The target was the bacterial hydrolase YdeN. The site lay mainly along a helix near its C-terminus and the end of an earlier helix, with nearby loops, a strand and the N-terminus contributing.

Target sequence: MKASQLDILIIPGYKGSGPDHWQTRWERKLSTARRVEQAHWSKPVREEWVEKVEIAIAQATKPVFIIAHSLGVPTAIHAVARGAEKVRGAFFVAPPDVTNKKTCPKHLMTFGPYHCAKLPFPSVVVASRNDEFCQFSVAEKLSNDWGAFSVDAGQSGHINAESGHGPWPEGLMIFSHFLAKL

The binder was a 63-residue minibinder, two helices joined by a loop.

Starting sequence: SKMKKLIEFIKSLLKMIEEVLDQFLDDPKIDPEEFIELIISLTEIFPKQVKDKIKKLIEEEKK

Co-folded model of the target and the binder:
């Protein structure tokens, strides 16, 4: 499929995605992409965040494609667990380990545990070998649980603007290849 | 052979670049500044990926 045929939901993580973040740049490049807005990016409340995603999915008039980063990943998982009929696929980047006290701040842990059932749509998990919020083996387990295709991003930090992922051509290649196979 | 593996990698990389560009062919609201940034990024990534692949193939040969 082409991006123009999809209602693309951009789901940022904790503190949102600033102007240099790859999600913000993709939102500007993809005419059918729109951001799921949250009231308080630095004060995440799981039920509020999940409801915003559910509303965005319900408002879609095209098949939904999800692009989620960090805390946006468990948010999207909880939303689709309640209704995935409109969802055609998902691109999950750098999921945090929301059950690990040593790597996950307390306010992110309220988004745990992940729903571990196989997703009723194709998905990709892009994981970094040195993500401070998730061991690579945990991201691989999540990918297997969801029936997602796992992508090893190497030493890519948390795959955000701080780790150098503003212009992220490698990510666009993965995303575009995945869409071509839908 | 190592040369065959390198050629197949280059073909795959070019196909992935083509797939990125194809997302914008029919988009009526292309932002020209964002598109130029994309082209620059793809131009910069190609030689890096090829160099990294060559390094990997050389290291495999030493084993």
């Amino acid at each position: 499929m082409k991006a123009s045929q999809l209602d693309i939901l951009i789901i940022p993580g904790y503190k949102g995605s600033g102007p240099d973040h790859w999600q913000t740049r993709w939102e500007r490049k993809l005419s059918t992409a729109r951001r799921v807005e949250q009231a308080h990016w630095s004060k995440p409340v799981r039920e509020e965040w999940v409801e915003k995603v559910e509303i965005a999915i319900a408002q879609a008039t095209k098949p939904v494609f999800i692009i989620a980063h960090s805390l946006g990943v468990p948010t999207a998982i909880h939303a689709v667990a309640r209704g995935a009929e409109k969802v055609r696929g998902a691109f999950f980047v750098a999921p945090p380990d929301v059950t690990n006290k040593k790597t996950c701040p307390k306010h992110l842990m309220t988004f745990g545990p992940y729903h571990c059932a196989k997703l009723p749509f194709p998905s990709v998990v892009v994981a970094s070998r040195n993500d401070e919020f998730c061991q690579f083996s945990v991201a691989e387990k999540l990918s297997n649980d969801w029936g997602a295709f796992s992508v090893d991003a190497g030493q890519s930090g948390h795959i955000n603007a701080e780790s150098g992922h503003g212009p992220w051509p490698e990510g666009l290649m993965i995303f575009s290849h995945f869409l071509a196979k839908l | 052979s190592k040369m065959k593996k390198l050629i197949e990698f280059i073909k795959s990389l070019l196909k992935m670049i083509e797939e990125v560009l194809d997302q914008f062919l029919d988009d009526p609201k292309i932002d020209p500044e964002e598109f130029i940034e994309l082209i620059i990024s793809l131009t910069e990534i190609f030689p890096k990926q090829v160099k990294d692949k060559i390094k990997k193939l050389i290291e495999e040969e030493k084993k």

Every structure and outcome here was computed, not measured. A script chose the changes, and each mutant was made from and compared with the baseline, meaning the best design up to that point.

## Mutant 1

The p.Ile17Asn + p.Asp22Lys + p.Phe24Trp mutant looked like a large step backward in predicted binding. In the baseline, binder Ile17 grazed target Met173, Asp22 made a backbone hydrogen bond to target Lys2, and Phe24 rested against target Lys29 and Leu30. The mutant could not be placed reliably on the target and was dropped. A polar residue beside methionine, a reversed charge or an oversized ring could each have been responsible.

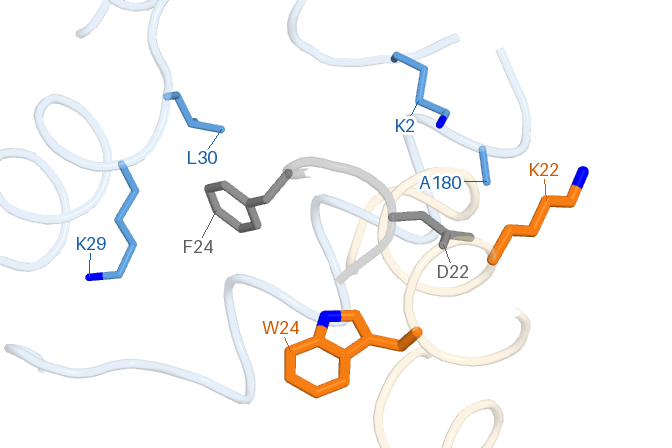
The p.Phe24Trp and p.Asp22Lys changes overlaid on the baseline pose, with old side chains gray, new ones orange, and target Lys2, Lys29, Leu30 and Ala180 blue. Throughout, dashed lines are the polar contacts of just the one model drawn; the discussion ignores those that don't recur across predictions.

## Mutant 2

Swapped into the baseline, p.Gln23Tyr + p.Glu34Thr severely impaired predicted binding. Binder Gln23 had hydrogen-bonded to the backbone of target Ala3, while Glu34 lay against target Arg28 and formed a salt bridge with target Lys29. No dependable binding mode emerged, and the pair was discarded. Tyrosine may have fitted poorly where the slender amide had reached, and threonine lacked the charge for a salt bridge, but their effects could not be separated.

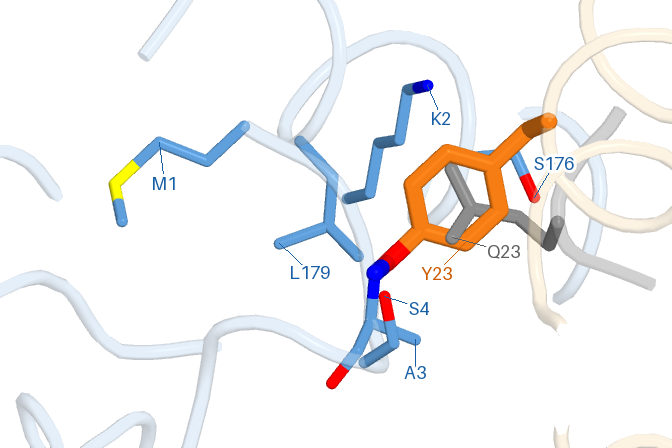
The p.Gln23Tyr change with target Met1 through Ser4, Ser176 and Leu179.

## Mutant 3

Consider p.Ile45Ala. Relative to the baseline, predicted affinity was raised, and the change was kept. On the binder's second helix, Ile45 had touched target Pro169 and Glu170; alanine touched only the proline. Meanwhile, binder Ile17 settled against target Met173. Trimming a bulky, branched side chain plausibly let the binder sit more snugly, and alanine's preference for helices may have helped.

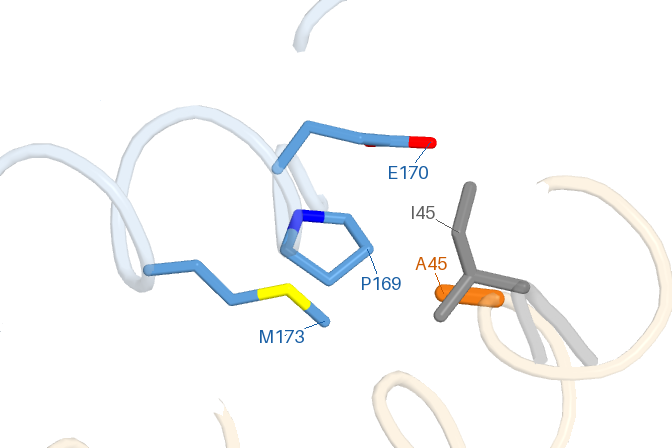
The p.Ile45Ala change with target Pro169, Glu170 and Met173.

## Mutant 4

The p.Lys48Arg + p.Asp52Lys mutant looked like an improvement in modelled binding and became the baseline. Neither original residue, both on the second helix, had engaged the target steadily. Binder Arg48 now formed a salt bridge with target Glu170, which binder Gln49 also met. Lys52 made no lasting contact, though its charge may have suited this acidic neighborhood. The bridge was a tempting explanation, but neither change was tried alone.

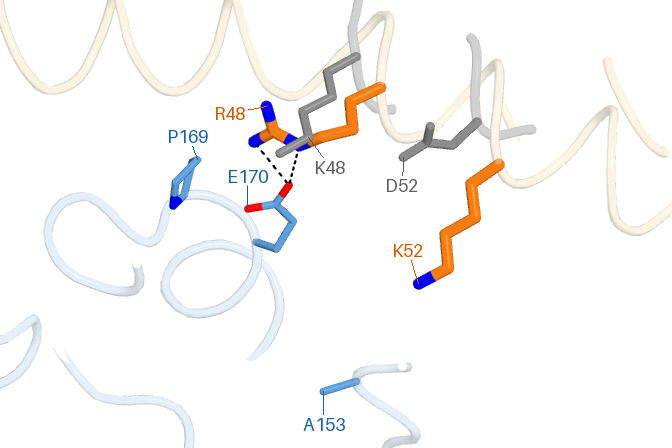
The p.Lys48Arg and p.Asp52Lys changes with target Ala153, Pro169 and Glu170.

## Mutant 5

Introduced into the baseline's first helix, p.Ser12Leu + p.Val20Thr boosted predicted binding, and both were carried forward. Binder Leu12 brushed target His177, where serine had made no steady contact. Val20 had leaned on target Leu172 and Met173; threonine kept the leucine contact and hydrogen-bonded to target Ser176. Similar to valine in shape but bearing a hydroxyl, it seemed suited to this partly polar spot, although Leu12 may also have contributed.

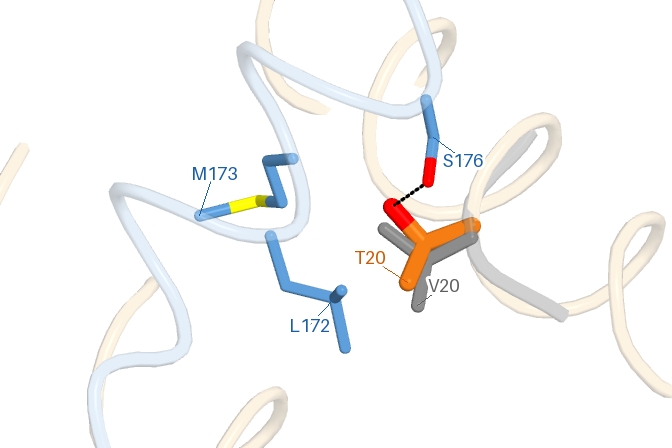
The p.Val20Thr change with target Leu172, Met173 and Ser176.

## Mutant 6

Consider p.Glu19Asp. Computed affinity was about the same, so the baseline stood. The shorter acid on the first helix still touched target Ser176, His177 and Ala180 and hydrogen-bonded to the histidine, apparently doing the same job. Elsewhere, binder Gln23 and Pro28 gained contacts, while Thr20 lost its hydrogen bond and Glu34 its salt bridge.

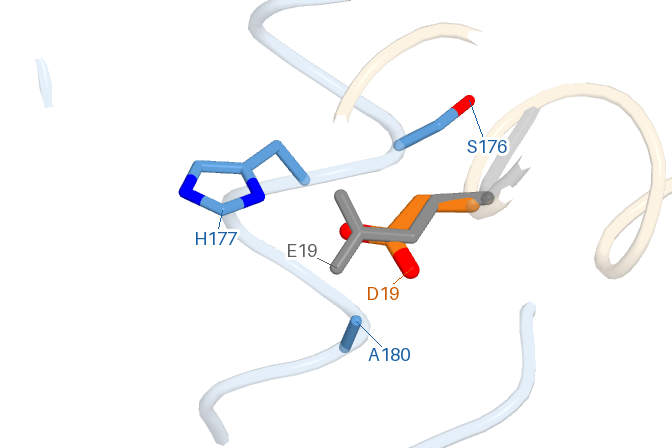
The p.Glu19Asp change with target Ser176, His177 and Ala180.

## Mutant 7

The p.Phe24Asn + p.Glu34Asp mutant looked like a major setback for predicted binding and was dropped. Binder Phe24 had nestled against target Lys29, Leu30 and Leu172, and Glu34 had paired with that lysine. The mutant had no trustworthy placement. Replacing a large hydrophobic ring with a small amide seemed the likelier cause, since mutant 6 had tolerated losing the salt bridge, but neither change was isolated.

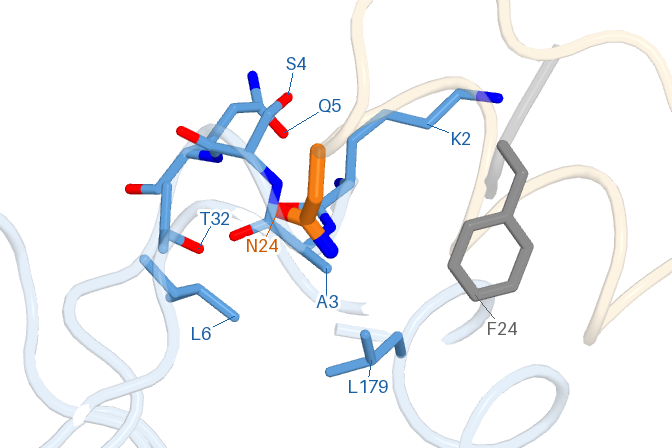
The p.Phe24Asn change overlaid on the baseline pose, with target Lys2 through Leu6, Thr32 and Leu179.

## Mutant 8

Placed in the baseline, p.Ser41Met left predicted binding essentially unaltered and was not kept. On the binder's second helix, serine had touched target Pro169; the longer methionine reached target Pro167 too. Binder Gln23, Asp27 and Pro28 also gained contacts, but Glu34 and Glu37 lost their salt bridges to target Lys29. Gains and losses may have cancelled.

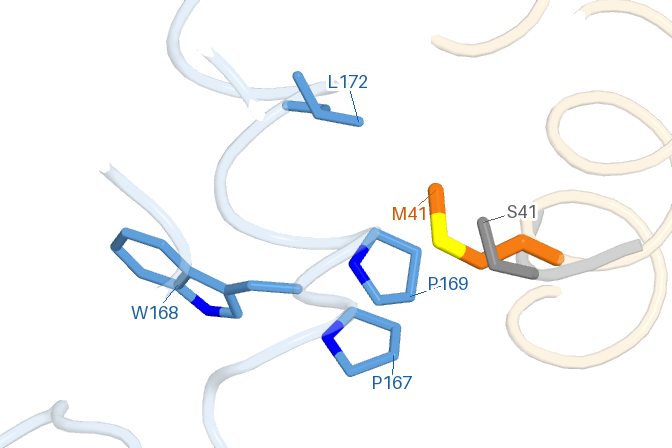
The p.Ser41Met change with target Pro167, Trp168, Pro169 and Leu172.

## Mutant 9

Take p.Met16Leu. Expected affinity was neither clearly raised nor lowered, and methionine stayed. From the binder's first helix, Met16 had spanned target Met173, Ile174 and His177. Leucine missed Ile174, and binder Ile17 and Glu19 lost some packing, while Gln23 reached target Leu179. A similarly sized hydrophobic side chain apparently covered enough of the patch.

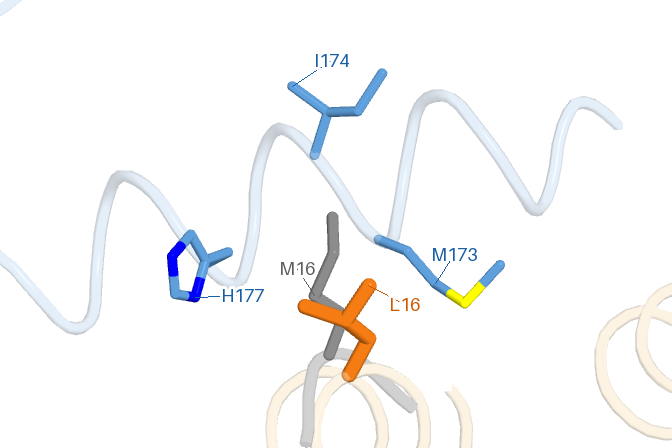
The p.Met16Leu change with target Met173, Ile174 and His177.

## Mutant 10

The p.Lys15Thr + p.Glu19Asp + p.Asp27Glu mutant looked like a step forward in predicted binding and became the baseline. Binder Thr15 grazed target His177, where lysine had made no steady contact, and Asp19 preserved the contacts of glutamate. In the binder's loop, Asp27 had hydrogen-bonded to target Ser31; the longer Glu27 also bonded to that serine's backbone and lay against target Leu30.

Binder Pro28 and Ile30 met target Ser31 and Lys29, respectively, while the binder lost its Thr20 hydrogen bond and Glu34 salt bridge. Because p.Glu19Asp alone had been neutral, a better-seated loop was a reasonable inference, though a role for Thr15 remained possible.

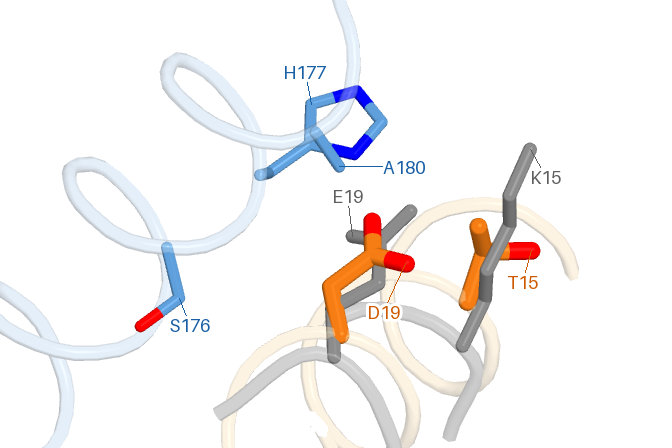
The p.Glu19Asp and p.Lys15Thr changes with target Ser176, His177 and Ala180.

## Mutant 11

Swapped into this newer baseline, p.Ser41Met did not appreciably alter modelled binding, so serine remained. Binder Ser41 now only skimmed target Pro169, whereas methionine covered both it and target Pro167. However, a salt bridge between binder Lys56 and target Asp152 disappeared. In both backgrounds, then, extra hydrophobic contact here brought no net predicted benefit.

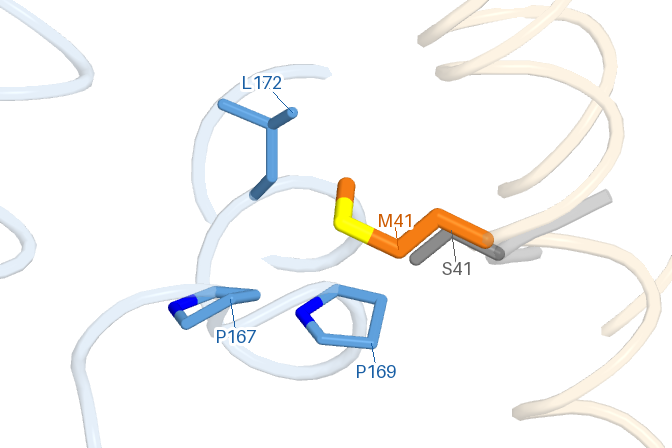
The p.Ser41Met change with target Pro167, Pro169 and Leu172.

## Mutant 12

Consider p.Ile30Val. Predicted affinity stayed roughly level, and the baseline was retained. Either residue in the binder's loop rested against target Lys29, suggesting that isoleucine's extra carbon was unnecessary for that contact.

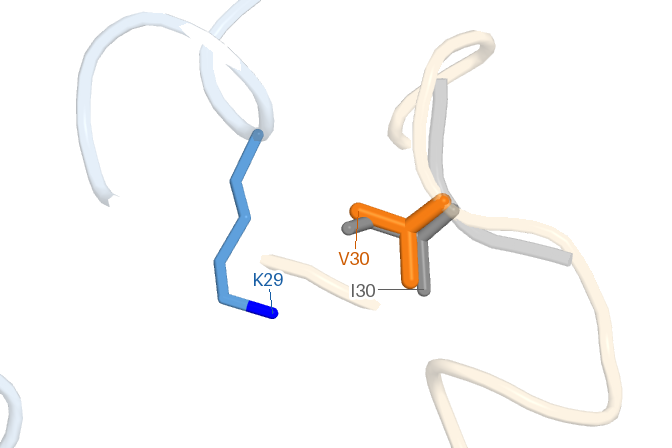
The p.Ile30Val change with target Lys29.

## Mutant 13

Honestly, the p.Pro32Lys mutant looked like a wash in the predictions, and it was set aside. At the start of the binder's second helix, neither proline nor lysine held on to the target, which probably explained the tolerance. Binder Glu27 gained packing against target Lys29 and Ser31 without evident benefit.

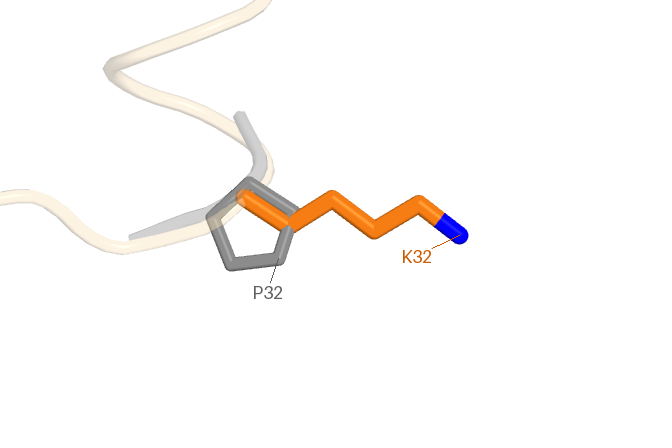
The p.Pro32Lys change, with no target residue near enough to draw.

## Mutant 14

Made in the baseline, p.Lys2Ala left computed binding much as it was and was not adopted. This position near the binder's N-terminus had no consistent target contact before or after, so its charge presumably mattered little.

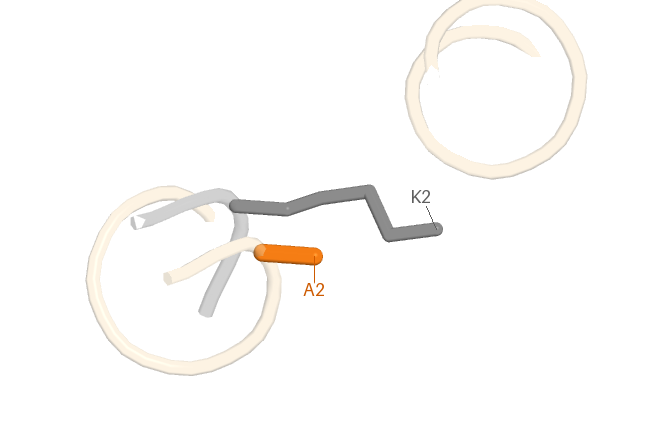
The binder's p.Lys2Ala change, with no target residue within drawing range.

## Mutant 15

Take p.Ile30Val + p.Ile39Ala. Predicted affinity was about equal to that of the baseline, which stayed. Binder Val30 again kept the contact with target Lys29, and neither residue at position 39, on the second helix, steadily touched the target. Binder Leu42 newly met target Pro169, perhaps reflecting a small adjustment around the alanine.

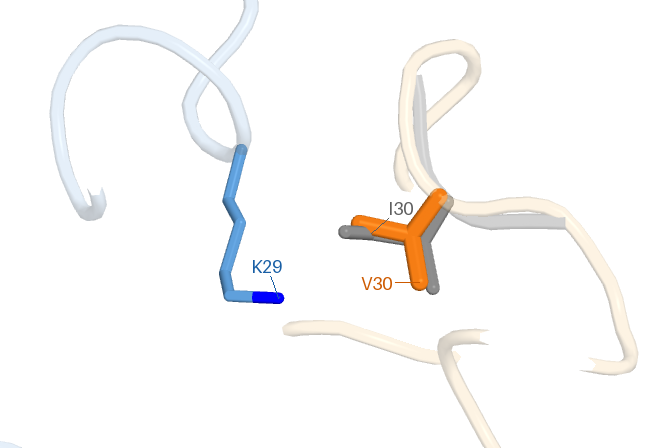
The p.Ile30Val change of this pair, with target Lys29.

## The best design and what the target favored

Mutant 10 was the best overall, with far better predicted binding than the start. It carried p.Ser12Leu + p.Lys15Thr + p.Glu19Asp + p.Val20Thr + p.Asp27Glu + p.Ile45Ala + p.Lys48Arg + p.Asp52Lys.

Final sequence: SKMKKLIEFIKLLLTMIEDTLDQFLDEPKIDPEEFIELIISLTEAFPRQVKKKIKKLIEEEKK

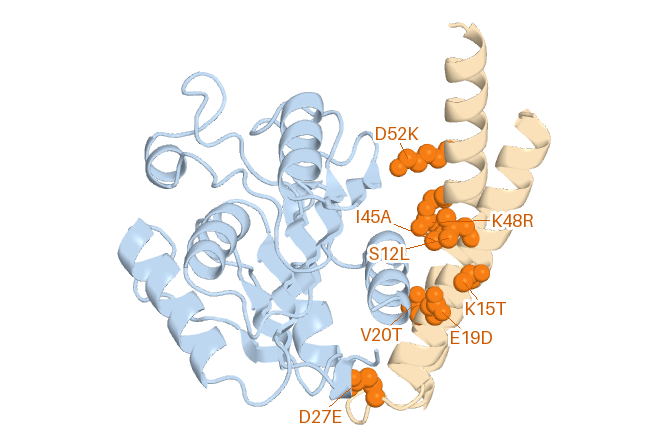
The final complex, with the target pale blue, the binder pale orange and side chains differing from the start as orange spheres.

The predictions favored a hydrophobic face on the binder's first helix, at positions 12, 13, 16 and 17, over target Met173, Ile174 and His177, with methionine or leucine serving at 16. Beside it sat either acid at 19, hydrogen-bonded to target His177, and a compact threonine at 20 against target Leu172 and Ser176. Binder Gln23 supplied hydrogen bonds to the target's N-terminal backbone, and Phe24 an aromatic ring against target Lys29, Leu30 and Leu172.

In the loop, the favored design offered glutamate at 27 to target Ser31 and a branched hydrophobic residue at 30 to target Lys29. On the second helix, the predictions preferred a small residue at 45, facing target Pro169, followed by positive side chains: binder Arg48 and Lys56 paired with target Glu170 and Asp152, while binder Lys52 bonded to the backbone of target Ala153.

The combinations to avoid were those that replaced binder Gln23 or Phe24. All sharply weakened predicted binding, although the accompanying changes at positions 17, 22 or 34 may have shared the blame.